The starting design was an antibody Fv set against a β-sheet face, a loop and a neighbouring helix of the iron-sulfur cluster assembly protein CyaY from an Oceanospirillaceae bacterium. Nothing was measured in a lab: both the structures and the effect of each change were computed.

Target: MNEAQYHAQLDELMVELEEILDEAETDLDFVTSGGLMTITCESGVQLIVSRQAPLLQLWLASPAGGMRFVFDNEASVWQQDDEQAASFGAVIGQILAQFAGEELDCMSLDAID

Starting Fv: VH: QVQLVQSGAEVKKPGSSVKVSCKASGGSIRNYSLSWVRQAPGQGLEWMGWIILIFGLINYAQKFQGRVIITADESSNTAYMELNSLKSEDTAVYYCAKFGDDIADDNKPFSNEYSAIWGQGTMVTVSS VL: DIVLTQTPLSLPVSLGDQASISCRSSQSLVLLFGKIQLHWYLQKPGQSPKLLIYKASNRASGVPDRFSGSGSGTDFTLKISRVEAEDLGVYFCSQDLQLTPITFGAGTKLELK

In silico complex, binder last:
């Protein structure tokens, strides 16, 4: 994947994520600026979704720690860069369940063209 | 190995300001969650704030809001904490500290890896 | 902010005694994937705090095996099986959930009777 494809993929992912957050029942605020999205839960807990273009990576930071995702061309999904290989949609859905207390279906994030 | 080296002790008058430096080696400060923690004589540890340079984020403890400024210079790999409007109760040892691994290296959620690196401390004495 | 309550605040001992120190958190420190963000430090007079136990139960490098940590959720314990003179000082628990304010317990002074 080249840098242009990377940004196009993440543009679509970020739009889908914003739609999920907008449809949430709990008060989930987000601000996107300069390739970084900050999500704020009602409790004040923050999550950070960050582009890392020089590495062609997607980063997620939360109280659970920082996680790196790379695009798997065969599965067409952003997956963790480790042996567990959890998808971005699965991980952020679990983090939102823990810190926002709402079960959001984030699996559409794993289907971005 | 990561090391944090702080600037030397300072004696200040009430109403002035102090700026303490913390130079990192063995890793890039850009990727750290770097904290400032102080300890008054005979007292416990007080967290003052952290900076996460890669995200451009700073968080201050409510007690120090409006008096503390935390900054970092990536090119010199150095963090700074400035405390303004000093009072005698600000007499303390000021530490910089790195807790945990780099912000993005914790991509193995079942890992038990961890480090805590403290600077040597900087004594700041506020007296007239 | 997450409050850490240590008990006791002062623990007088004789050398060779077993010592036990409690830390209670105002909310769970067990995160997704079983991460536990509770740590123990020893501070001797005139020194920086030294990490003893990280993530509730793991001994830091160079820490003698007479030190052990246990607990999950909100209740954590540090034990010293046989107190030696070098173990005297102030013990702190700490939590460092990422992207949140870091907090410390008030400390437990381990001192000779």
């Amino acid at each position: 994947m080249n840098e242009a494809q990377y940004h196009a993929q993440l543009d679509e992912l970020m739009v889908e994520l914003e739609e999920i957050l907008d449809e949430a029942e709990t008060d989930l605020d987000f601000v996107t600026s300069g390739g970084l999205m900050t999500i704020t839960c009602e409790s004040g807990v923050q999550l950070i979704v960050s582009r890392q273009a020089p590495l062609l990576q997607l980063w997620l930071a939360s109280p659970a720690g920082g996680m790196r995702f790379v695009f798997d061309n065969e599965a067409s999904v952003w997956q963790q860069d480790d042996e567990q290989a959890a998808s971005f949609g699965a991980v952020i859905g679990q983090i939102l369940a823990q810190f926002a207390g709402e079960e959001l279906d984030c699996m559409s994030l794993d289907a971005i063209d | 190995q990561v090391q944090l080296v702080q600037s030397g002790a300072e004696v200040k008058k009430p109403g002035s300001s102090v700026k303490v430096s913390c130079k990192a080696s063995g890793g890039s400060i850009r990727n750290y969650s770097l904290s400032w923690v102080r300890q008054a004589p005979g007292q416990g540890l007080e967290w003052m704030g952290w900076i996460i340079l890669i995200f451009g984020l700073i968080n201050y403890a409510q007690k120090f809001q409006g008096r503390v400024i935390i900054t970092a210079d990536e090119s010199s790999n150095t963090a700074y904490m400035e405390l303004n409007s000093l009072k005698s109760e600000d007499t303390a040892v000021y530490y910089c500290a790195k807790f945990g691994d780099d912000i993005a290296d914790d991509n193995k959620p079942f890992s038990n890896e961890y480090s805590a690196i403290w600077g040597q401390g900087t004594m700041v004495t506020v007296s007239s | 902010d997450i409050v850490l309550t240590q008990t006791p605040l002062s623990l007088p001992v004789s050398l060779g005694d077993q010592a036990s120190i409690s830390c209670r958190s105002s909310q769970s420190l067990v995160l997704l994937f079983g991460k536990i963000q509770l740590h123990w430090y020893l501070q001797k007079p005139g020194q920086s705090p030294k990490l003893l136990i990280y993530k509730a139960s793991n001994r830091a490098s160079g820490v003698p095996d007479r030190f052990s940590g246990s607990g999950s959720g909100t209740d954590f314990t540090l034990k010293i099986s046989r107190v030696e003179a070098e173990d005297l000082g102030v013990y702190f628990c700490s939590q460092d959930l990422q992207l949140t304010p870091i907090t410390f317990g008030a400390g437990t002074k381990l001192e000779l009777k």

Heavy chain (HC) and light chain (LC) residues are numbered sequentially. In CDR-H2, HC I54, F55 and L57 covered target strand residues L36, I48, W59 and A61, while CDR-H3 reached target W59, G66 and R68. LC Q98 and L99 in CDR-L3 lay along target residues 61–66. In CDR-L1, LC L31, L32 and F33 met target A64, M67 and the helix from Q94 to F99. Each variant was compared with the template, the best design up to that point.

## Variant 1

HC L57N/F110L ranked far lower and was dropped. HC L57 had rested on target I48, while HC F110 in CDR-H3 only grazed target Q84. The variant could not be placed reliably, so its contacts were unknown. A short, polar asparagine may have covered I48 poorly, but the two mutations could not be separated.

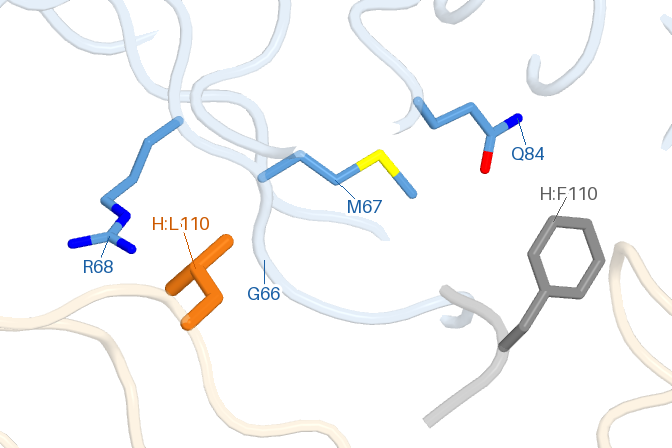
HC F110L laid onto the earlier design's pose, with the old side chain gray, the new one orange and target G66, M67, R68 and Q84 blue. These views use one predicted model apiece and draw its polar contacts as dashes; some don't hold up in repeat predictions, and the text doesn't count them.

## Variant 2

HC I54S/D105A/F110W was predicted to be severely damaging and was discarded. It also gave no trustworthy pose. HC D105 and F110 had only brushed the target, whereas HC I54 had packed against target W59. Serine offers a tryptophan ring little nonpolar surface, which made I54S a plausible but unproven cause.

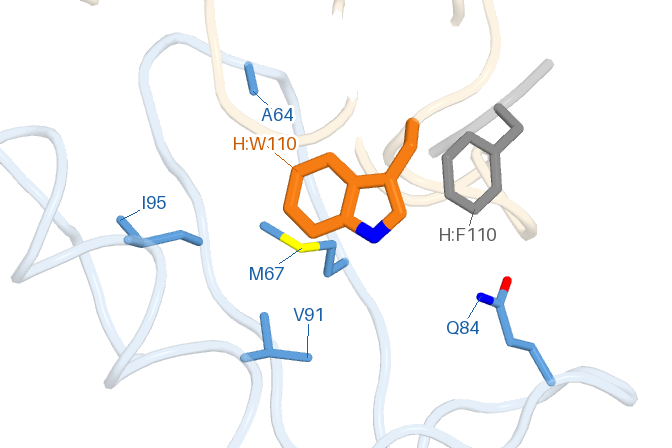
HC F110W with target A64, M67, Q84, V91 and I95.

## Variant 3

HC P109Q/LC I36T was expected to enhance affinity and became the template. The CDR-H3 proline had scarcely reached target D82 and Q84, and the glutamine formed a hydrogen bond with target Q80. LC position 36 made no lasting contact with either side chain, and LC Q98 stopped packing against target P63. The new bond may have helped, though an indirect effect of LC I36T remained possible.

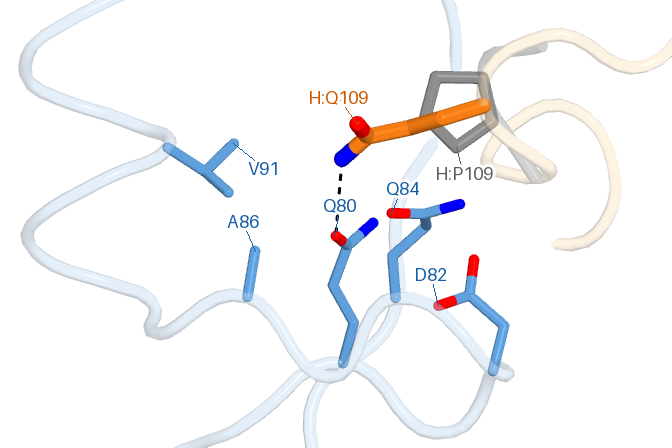
HC P109Q with target Q80, D82, Q84, A86 and V91.

## Variant 4

LC K35N/Q98L ranked higher, and both mutations were carried forward. LC K35 had only skimmed target A64, while the shorter asparagine hydrogen-bonded to its backbone. LC L98 kept the glutamine's contact with target G65 but gave up the bond to the G66 backbone.

The pose shifted: HC F110 settled against target R68, and HC N107 lost its hold on target G66 and M67. The gain could have come from this rearrangement as much as from either new side chain.

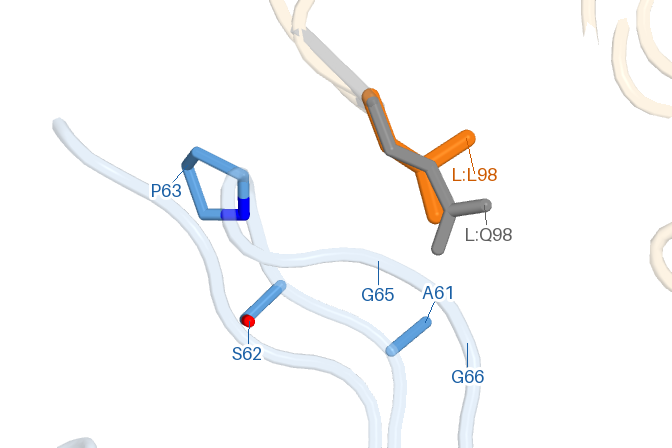
LC Q98L with target A61, S62, P63, G65 and G66.

## Variant 5

A large drop in affinity was predicted for HC I54M/LC L31F/L97F, so the template stayed. HC M54 still met target W59, and LC F97 still met target P63. LC F31 kept target A64 and F99 but exchanged P63 for Q98.

The binder moved, bringing LC L98 onto target P63 while separating HC F110 from target R68 and LC F33 from target M67. The bulkier rings may have disturbed the fit at these other sites.

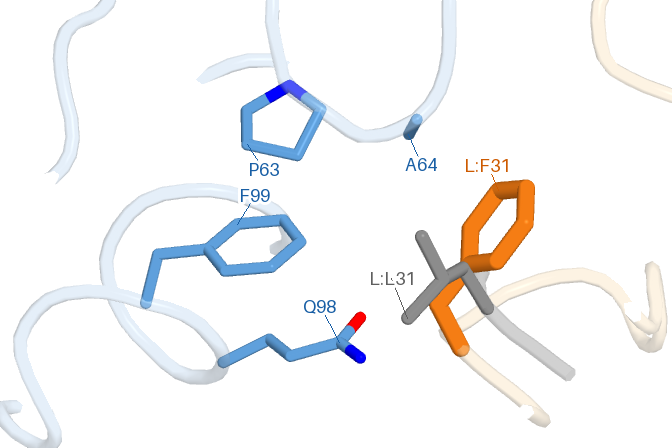
LC L31F with target P63, A64, Q98 and F99.

## Variant 6

HC I54F/LC N35V ranked much lower and was not kept. HC F54 retained target W59 and added Q52, but valine, having no polar group in its side chain, lost LC N35's bond to the target A64 backbone. HC F110 also left target R68, and LC L32 lost its packing and backbone bond with target Q98. These losses apparently outweighed the extra aromatic contact.

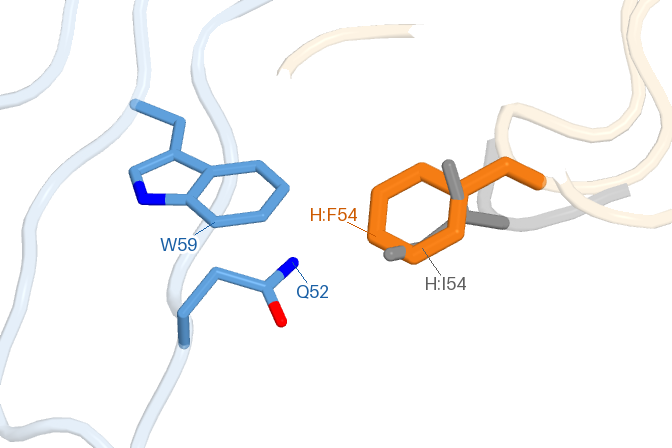
HC I54F with target Q52 and W59.

## Variant 7

HC L57D/LC L99F was expected to reduce affinity sharply and was rejected. Both leucines had touched target I48, with LC L99 also reaching A61 and S62. No dependable pose emerged. A short, negatively charged side chain beside I48 could have been costly, as could a rigid ring in place of LC L99.

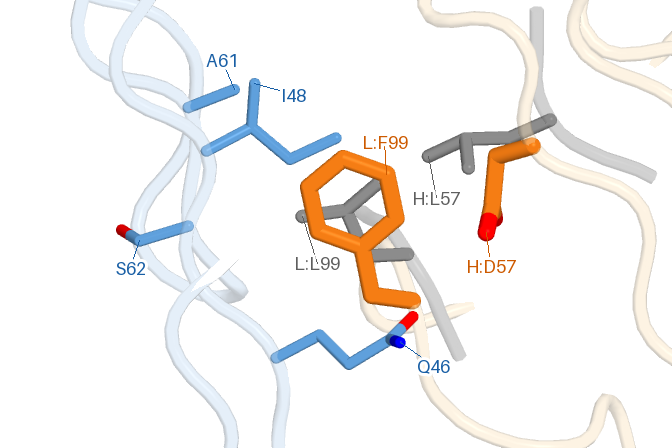
LC L99F and HC L57D with target Q46, I48, A61 and S62.

## Variant 8

LC L31G/F33N/L98Y fell far below the template and was set aside. LC L31 had covered target P63, A64 and F99, LC F33 had covered target M67 and I95, and LC L98 had lain on target G65. The new binding position was uncertain. Glycine and asparagine probably stripped too much nonpolar surface from CDR-L1, and tyrosine may have crowded the target loop.

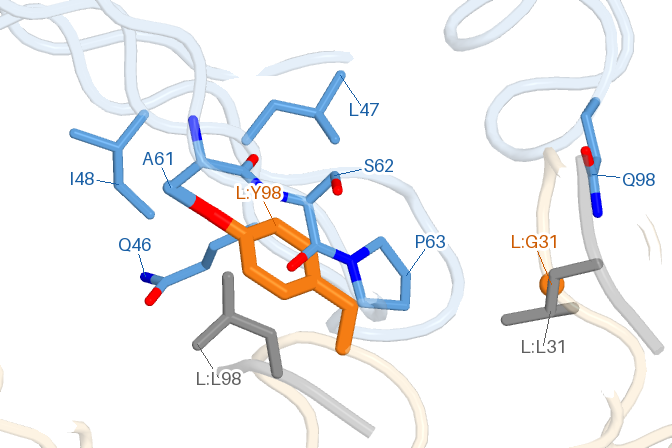
LC L98Y and L31G with target Q46, L47, I48, A61, S62, P63 and Q98.

## Variant 9

HC I103L/LC L32Y was predicted to be advantageous and became the template. HC L103 just reached target W59, where the isoleucine had made no consistent contact. LC Y32 kept the contact with target Q94 and the backbone bond to target Q98, but no longer packed on I95 or Q98. These contacts did not readily explain the gain.

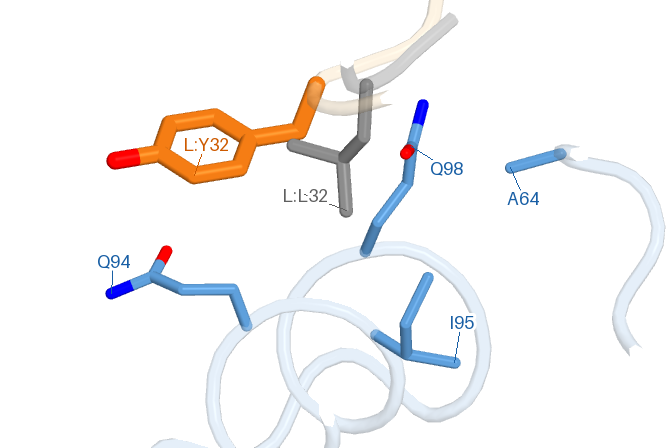
LC L32Y with target A64, Q94, I95 and Q98.

## Variant 10

HC A104Y/LC L99Y ranked far lower and was abandoned. Tyrosines replaced an alanine lying on target W59 and a leucine fitted against target I48, A61 and S62, and the complex could not be modelled with confidence. As in variant 7, an aromatic at LC 99 accompanied a large loss, suggesting limited room there, although both variants carried a second mutation.

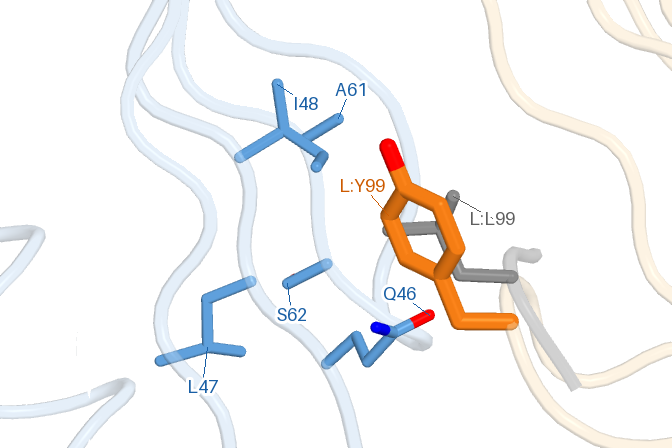
LC L99Y laid onto the earlier design's pose, with target Q46, L47, I48, A61 and S62.

## Variant 11

HC A104R/F110Y/LC G34A was expected to reduce affinity, leaving the template unchanged. HC R104 made only glancing contact with target W59, against which the alanine had packed. HC Y110 kept target R68 but lost G66, and LC A34 lost the glycine's faint contact with target A64. All three larger side chains made less contact, perhaps because they fitted less closely.

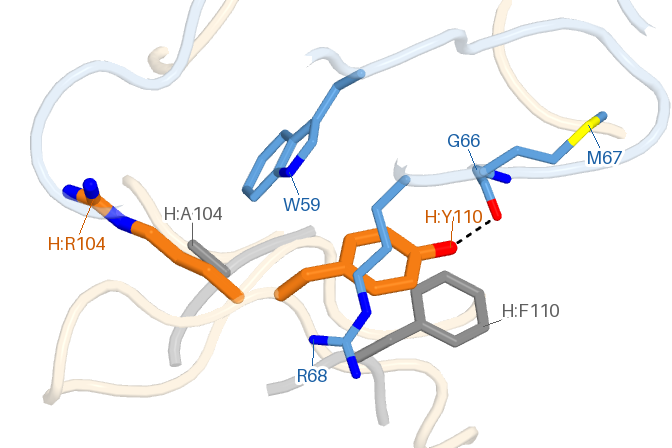
HC F110Y and A104R with target W59, G66, M67 and R68, the old binder laid onto the new pose.

## Variant 12

HC F110Y/LC F33P was predicted to be highly damaging and was dropped, with no reliable pose. HC F110 had lain on target G66 and R68, and LC F33 had bridged target M67 and helix residues V91, Q94 and I95. Variant 11 had held a pose with HC F110Y, so suspicion fell mainly on the proline, which removed a broad ring and constrained the CDR-L1 backbone.

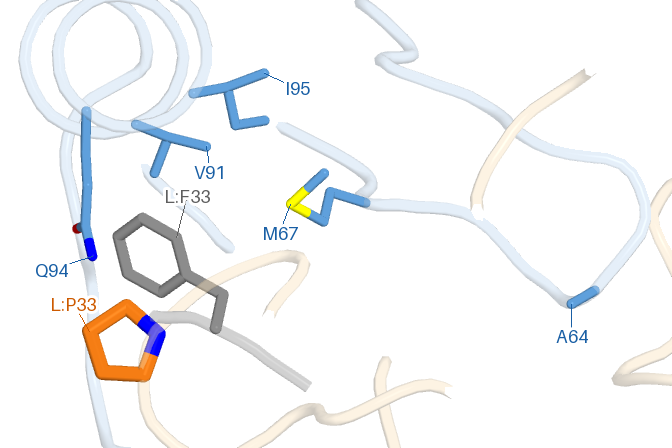
LC F33P with target A64, M67, V91, Q94 and I95.

## Variant 13

LC L31P/Y32F ranked lower and was not adopted. Proline lost the leucine's contacts with target A64, Q98 and F99. LC F32 added target V91 and I95 to Q94 but lacked the backbone bond to target Q98. LC V30 lost its own bond to that residue, and LC F33 left target Q94 and I95, consistent with a reshaped CDR-L1 gripping the helix less well.

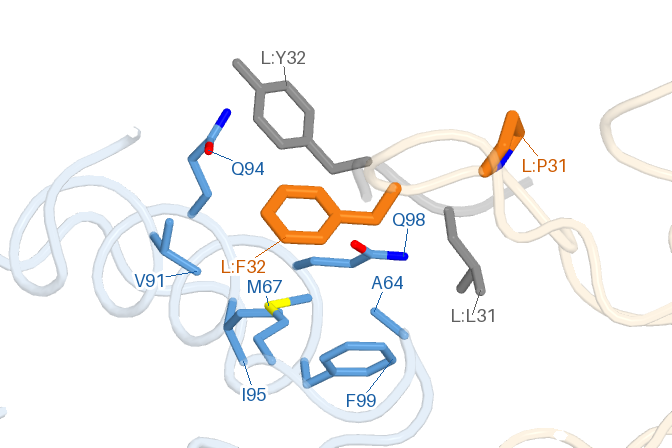
LC Y32F and L31P with target A64, M67, V91, Q94, I95, Q98 and F99.

## Variant 14

HC L57K/F99L/LC Y32L was expected to enhance affinity and became the template. HC K57 kept the contact with target I48 and also packed against and hydrogen-bonded to target T38. Lysine's long carbon chain can cover I48 while its amine reaches further, which might explain why it fared differently from asparagine and aspartate.

HC position 99 stayed clear of the target. The restored LC L32 regained packing on target I95 and Q98, without the backbone bond. LC L98 gained target A61, while LC V30 lost its bond to target Q98 and LC L99 left target S62. No single mutation could be credited.

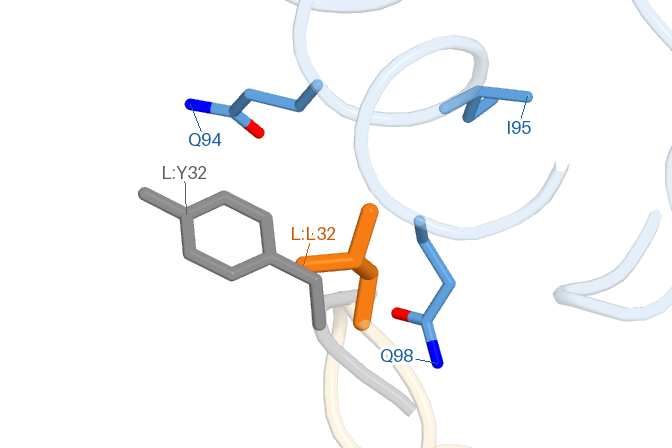
LC Y32L with target Q94, I95 and Q98.

## The resulting design

Variant 14 was the best overall, ranking far higher than the start with a confidently predicted interface. It carried HC L57K/F99L/I103L/P109Q and LC K35N/I36T/Q98L.

Final Fv: VH: QVQLVQSGAEVKKPGSSVKVSCKASGGSIRNYSLSWVRQAPGQGLEWMGWIILIFGKINYAQKFQGRVIITADESSNTAYMELNSLKSEDTAVYYCAKLGDDLADDNKQFSNEYSAIWGQGTMVTVSS VL: DIVLTQTPLSLPVSLGDQASISCRSSQSLVLLFGNTQLHWYLQKPGQSPKLLIYKASNRASGVPDRFSGSGSGTDFTLKISRVEAEDLGVYFCSQDLLLTPITFGAGTKLELK

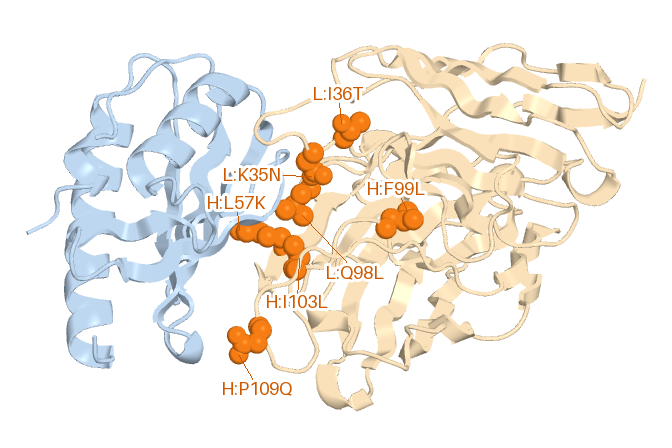
The whole final complex, with the target pale blue, the binder pale orange and the side chains that differ from the start as orange spheres.

## What the predictions favored

The predictions favored a mostly nonpolar interface. On the target's sheet, HC I54 covered W59, HC F55 covered L36, I48 and A61, and HC F110 spanned W59 and G66–R68. HC 57 appeared to need a side chain long enough to cover target I48, with lysine adding a bond to T38.

Around the target loop, leucines at LC 31, 97, 98 and 99, together with LC T100, covered A61, P63, A64 and G65. Against the helix, LC 32 accepted leucine or tyrosine, and LC F33 linked target M67 to V91 and I95. The hydrogen bonds from HC Q109 and LC N35 accompanied gains but were not among the final interface's main contacts.

The predictions disfavored variants with short polar residues at HC 54 or 57, larger residues at HC 54 or 104, aromatics at LC 31 or 97–99, any tested replacement of HC F110, and glycine, proline or asparagine in place of LC L31 or F33. Because mutations always came in combination, each of these preferences remained an inference.